Q: The target is an acylphosphatase-like domain-containing protein from Drosophila: MSLRYELSEPIAVYRVSYKLFLPDVKALMPRAAQKANELNVRGYMTYTQCGYAVSGELEGTQEKLEQMMSWLQQETPKGSELPQFGQYQLQLKPGYDDFFCC

The starting binder is a nanobody: QVQLVESGGGLVQAGGSLRLSCAASGYTSSISTMGWYRQAPGKERELVAGINLNVGLTYYADSVKGRFTISRDNAKNTVYLQMNSLKPEDTAVYYCAAPDQFDFDRRYWGQGTQVTVSS

Where do they meet?

A: The nanobody covers the target's loop from Lys78 to Tyr88, a helix bearing Met69, Ser70 and Gln73, and a strand around Lys19. Numbering is sequential along each chain, not by an antibody scheme. All structures and binding effects here are computed, not measured.

Q: Would swapping the binder's Met34 to Ile and Phe104 to Trp make binding worse or better?

A: Much better, by prediction, so this becomes the baseline. Trp104 keeps the target's Lys19 but trades Ser17, Tyr18 and Gln84 for Phe21 and Thr48. Ile34 makes no lasting contact, while binder Asn52, Val55 and Leu57 all gain contact with target Phe85. Neither swap can take the credit alone.

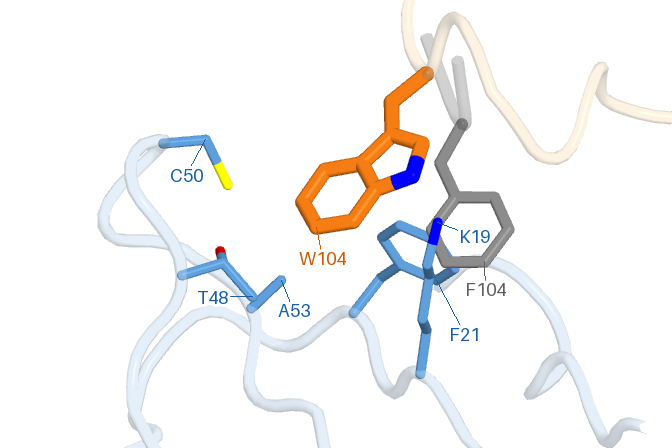
Phe104 to Trp near target Lys19, Phe21 and Thr48, with the old side chain gray and overlaid on the new pose, the new one orange and target residues blue. Throughout, dashed lines are the polar contacts of just the one model drawn; the text follows the consensus of the predictions, so the two can differ.

Q: Does Gly50 to Leu with Tyr59 to Arg match, exceed or fall short of the baseline?

A: It falls far short in predicted binding. Leu50 packs against target Leu82 and Pro83, while Arg59 gives up the tyrosine's Leu82 contact for hydrogen bonds to target Gln73 and Thr76. Crowding at 50 or losing the aromatic ring may outweigh those gains.

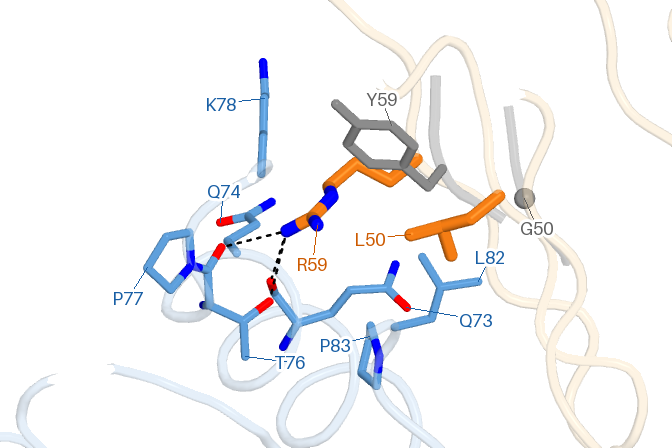
Gly50 to Leu and Tyr59 to Arg, near target Gln73, Thr76, Leu82 and Pro83.

Q: Does Trp104 to Asn weaken binding?

A: No, it is predicted to strengthen it, and Asn104 joins the baseline. The smaller, polar side chain keeps target Phe21 and releases Lys19 and Thr48. These contacts don't explain the gain.

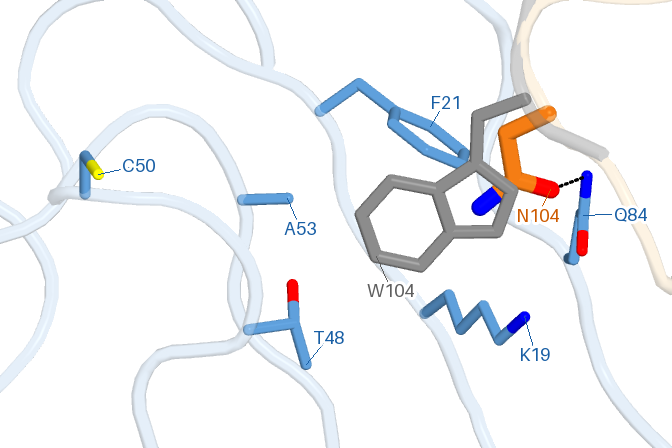
Trp104 to Asn, near target Lys19, Phe21 and Thr48.

Q: With Leu57 to Ala, does the binder hold on as well as before?

A: No, its predicted hold is far weaker. Leu57, in CDR2, rests against target Met69, Ser70, Gln73 and Phe85; with alanine, no reliable pose emerges. A methyl group probably cannot fill that space between helix and loop.

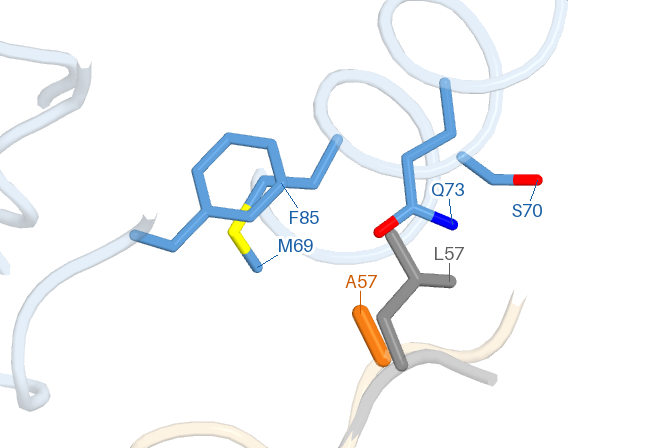
Leu57 to Ala, among target Met69, Ser70, Gln73 and Phe85.

Q: Would Thr33 to Asp, with Ile34 back to Met, help or hurt?

A: It is expected to hurt badly. Thr33, in CDR1, touches target Leu82 and hydrogen-bonds to the Pro83 backbone; Asp33 lies against Gln84 instead, and several CDR2 contacts shift. A charge beside nonpolar Leu82 may be costly, though this round doesn't separate the swaps.

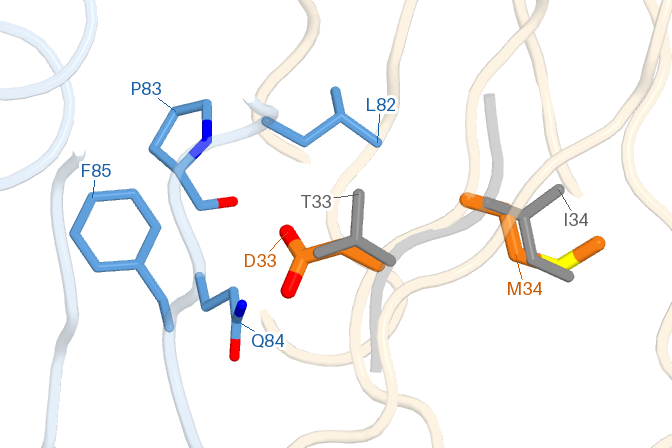
Thr33 to Asp and Ile34 to Met, beside target Leu82 through Phe85.

Q: How does Ser32 to Ala with Asn104 to Trp measure up to the baseline?

A: Its predicted binding falls short. Position 32 only grazes the target either way, while Trp104 adds target Tyr18, Lys19 and Gln84 to its Phe21 contact. That wider contact leaves the loss unexplained.

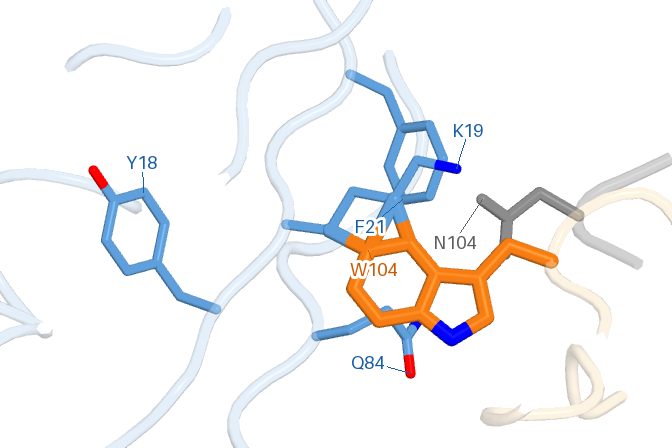
Asn104 to Trp, near target Tyr18, Lys19, Phe21 and Gln84.

Q: Does Thr58 to Leu weaken binding?

A: No, predicted binding looks about the same, and the baseline keeps Thr58. Both residues hydrogen-bond to target Gln73 through their backbone, which probably makes the side chain less important.

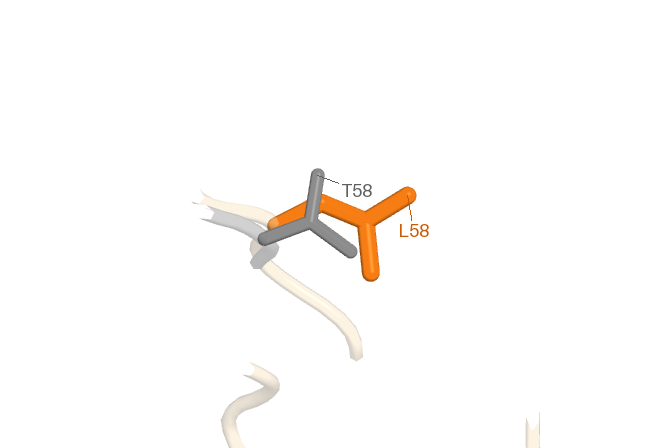
Thr58 to Leu, with no target residue near enough to draw.

Q: With Pro99 to Val and Asn104 to Trp, does it still hold on as well?

A: Yes, and better, by prediction, so both CDR3 swaps enter the baseline. Val99 packs against target Gln84, which proline only brushed. Trp104 leaves target Phe21 to span Ser17 through Lys19 and Gln84 through Gly86. Binder Ser32 and Thr33 gain hydrogen bonds to Gln84, though Thr33 releases Leu82. Given the earlier rounds, tryptophan's value seems to depend on its surroundings.

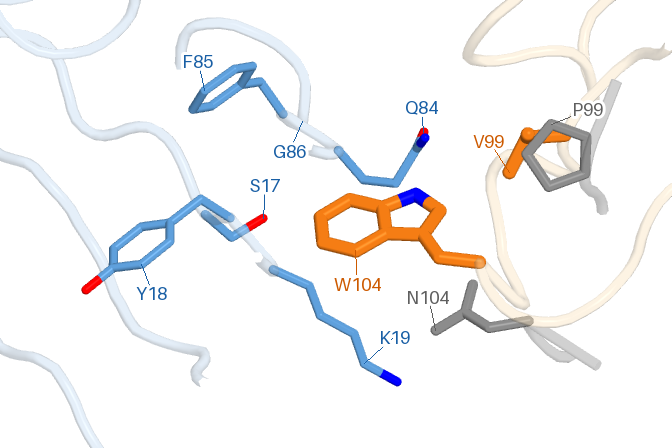
Pro99 to Val and Asn104 to Trp, with the old binder overlaid on the new pose, near target Ser17 through Lys19 and Gln84 through Gly86.

Q: Would Asn54 to Gly, with Val99 back to Pro, be worse or better?

A: Far worse, as modelled. Glycine loses Asn54's hydrogen bond to the target's Phe85 backbone and its packing against Gly86 and Gln87. Pro99 still touches target Gln84, but the bonds to it from binder Ser32 and Thr33 disappear. Either loss could matter.

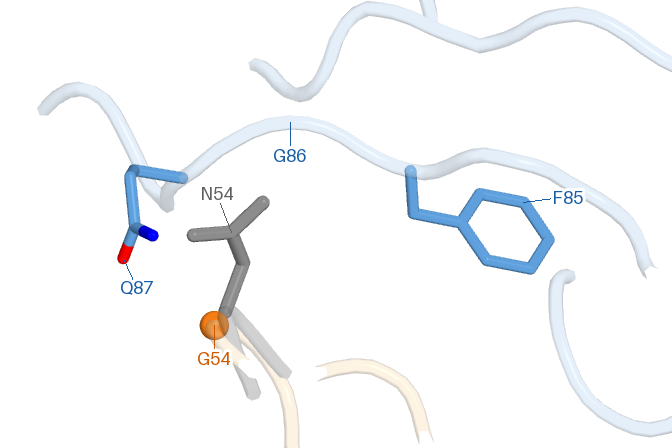
Asn54 to Gly, beside target Phe85, Gly86 and Gln87.

Q: Does Asn54 to Val with Val99 to Leu equal, beat or trail the baseline?

A: It trails far behind in predicted binding. Val54 meets target Gln87 and Tyr88, and Leu99 reaches Leu82 as well as Gln84. But binder positions 32, 33, 52 and 54 lose their hydrogen bonds to Gln84 or Phe85, and nonpolar packing apparently cannot replace them.

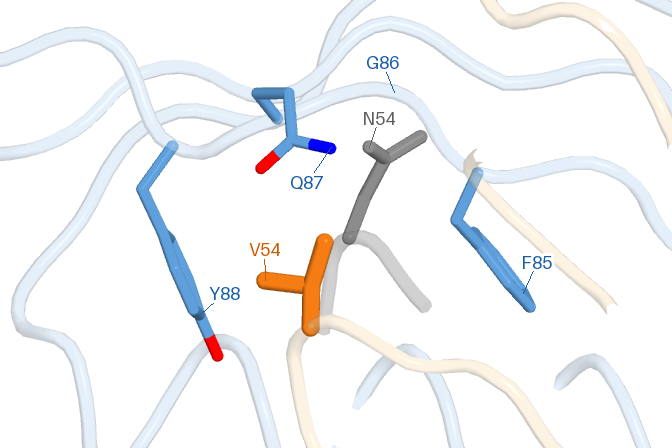
Asn54 to Val, beside target Phe85 through Tyr88.

Q: Do Gly50 to Phe and Asn54 to Glu weaken binding?

A: Yes, the predicted loss is large. Phe50 leans on target Leu82, and Glu54 hydrogen-bonds to Gln87 in place of the Phe85 backbone. Binder Asp62 also loses its salt bridge to target Lys78. Glutamate may be too long for asparagine's role, or the ring too bulky at 50.

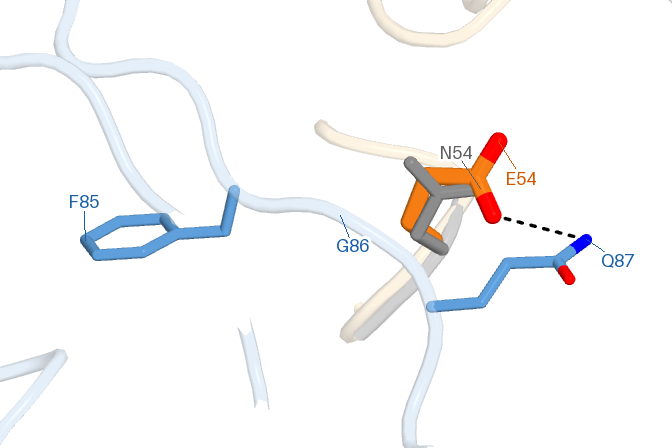
Asn54 to Glu, beside target Phe85, Gly86 and Gln87.

Q: Is the grip as good with Leu57 to Arg and Val99 to Ser?

A: No, the computed grip is much weaker. Arg57 keeps much of leucine's packing and hydrogen-bonds to target Ser70 and Gln73, while Ser99 bonds to Gln84. Polar groups must shed water to bind, and the new bonds may not repay that cost.

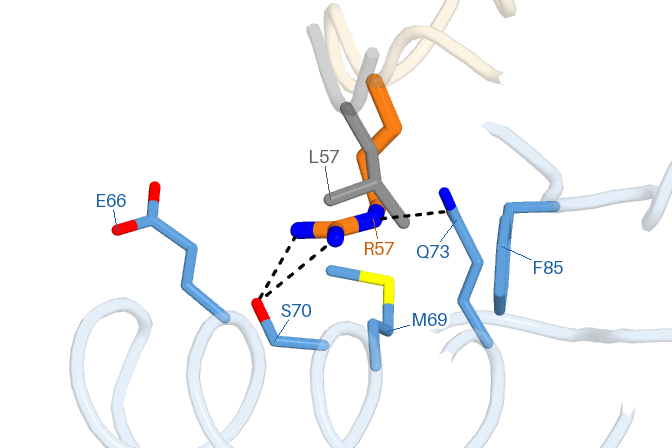
Leu57 to Arg, among target Met69, Ser70, Gln73 and Phe85.

Q: Would Asn52 to Asp with Leu57 to Val make a worse binder or a better one?

A: Much worse, by prediction, with no trustworthy pose to read contacts from. Aspartate lacks the amide that lets Asn52 donate a hydrogen bond to the target's Phe85 backbone, and valine has less reach than leucine. Either might be responsible.

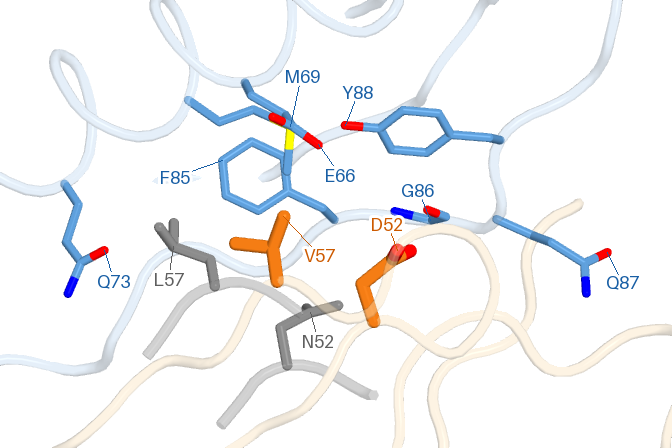
Asn52 to Asp and Leu57 to Val, near target Met69, Gln73 and Phe85.

Q: Does Asn54 to Tyr with Thr58 to Asn retain, exceed or fall short of baseline binding?

A: It is predicted to fall far short. Asn58 keeps the backbone bond to target Gln73. Tyr54 still touches target Gly86 and Gln87 but loses the Phe85 bond, and binder Ser32 loses its bond to Gln84. Those missing bonds are a plausible cause.

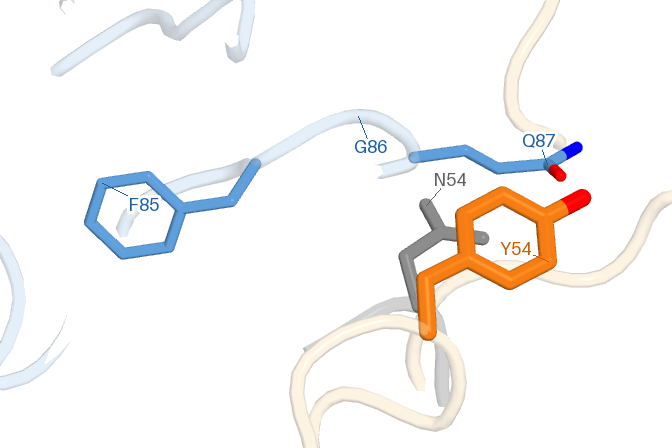
Asn54 to Tyr, beside target Phe85, Gly86 and Gln87.

Q: Do Thr33 to Val and Arg107 to Ile weaken binding?

A: Yes, sharply, in the prediction. Val33 touches target Leu82 but has no hydroxyl to bond with Gln84, and Ile107 forfeits the salt bridge to target Glu81. Binder Lys65 also ends up near target Lys78, where the like charges may repel.

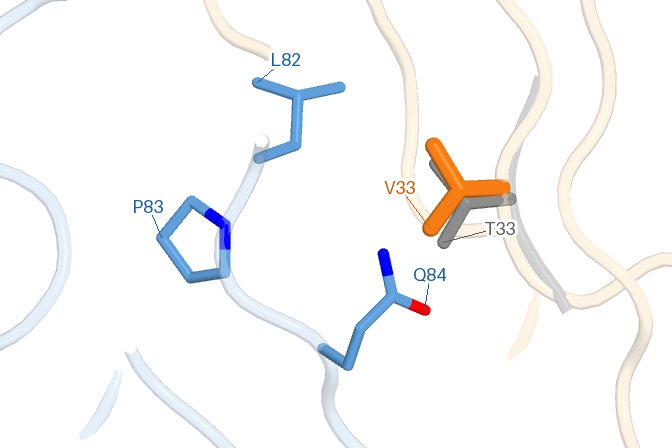
Thr33 to Val, beside target Leu82, Pro83 and Gln84.

Q: Does it hold on as well with Asn52 to Ser and Thr58 to Val?

A: No, it is expected to hold less well. Val58 preserves the backbone bond to target Gln73, but Ser52 only skims target Phe85, probably being too short to make asparagine's hydrogen bond.

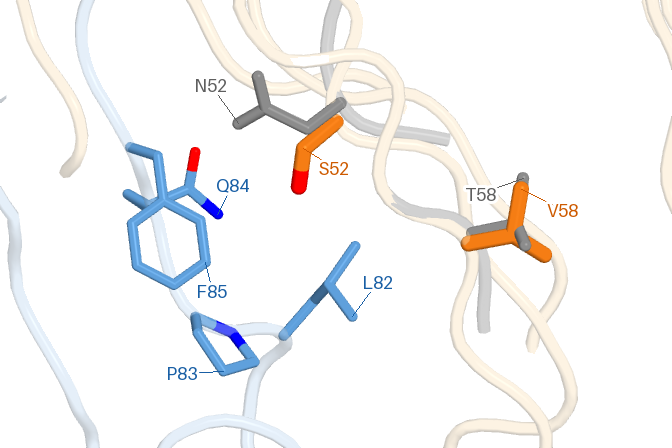
Asn52 to Ser and Thr58 to Val, with target Leu82 through Phe85.

Q: Would Ser32 to Pro make binding worse or better?

A: Worse, as computed. Serine's hydrogen bond to target Gln84 gives way to faint contact with Gln84 and Phe85. The lost hydroxyl is a likely reason, though proline may also constrain CDR1.

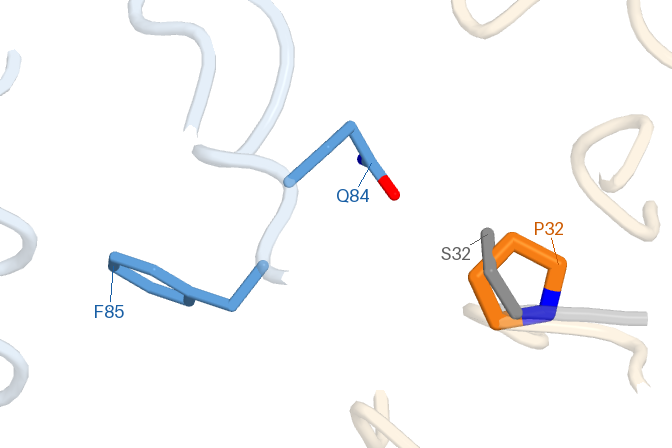
Ser32 to Pro, beside target Gln84 and Phe85.

Q: Which design comes out best overall?

A: The one carrying Met34 to Ile, Pro99 to Val and Phe104 to Trp. Its interface is modelled with confidence, and its predicted binding is far better than at the start: QVQLVESGGGLVQAGGSLRLSCAASGYTSSISTIGWYRQAPGKERELVAGINLNVGLTYYADSVKGRFTISRDNAKNTVYLQMNSLKPEDTAVYYCAAVDQFDWDRRYWGQGTQVTVSS

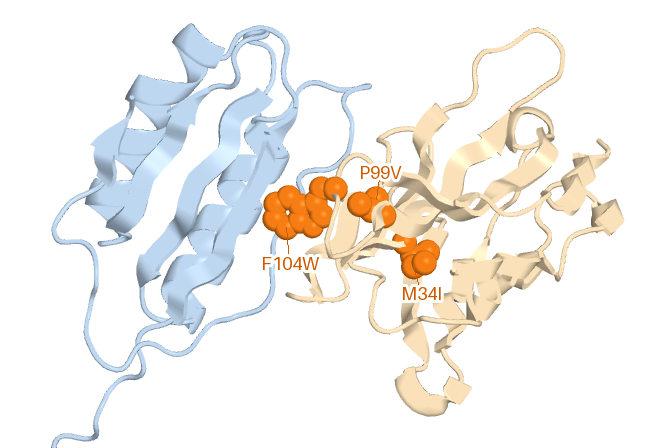
The final complex, with the target pale blue, the binder pale orange and side chains changed from the start as orange spheres.

Q: What does this target want from a binder?

A: The predictions favor hydrogen bonds to the target's loop: hydroxyls at binder positions 32 and 33 for Gln84, and asparagines at 52 and 54 for the Phe85 backbone. They favor nonpolar packing alongside, with Leu57 between target Met69 and Phe85, and Val99 on Gln84 together with Trp104 spanning strand and loop. The best design also keeps salt bridges from binder Asp62, Asp105 and Arg107 to target Lys78, Lys19 and Glu81, respectively. Binder position 58 bonds through its backbone and tolerates leucine.

They disfavor shrinking or charging the binder's Leu57, replacing Asn52 or Asn54, removing the hydroxyls at 32 and 33, and adding bulk at Gly50. Most of those warnings rest on paired swaps, so individual blame stays uncertain.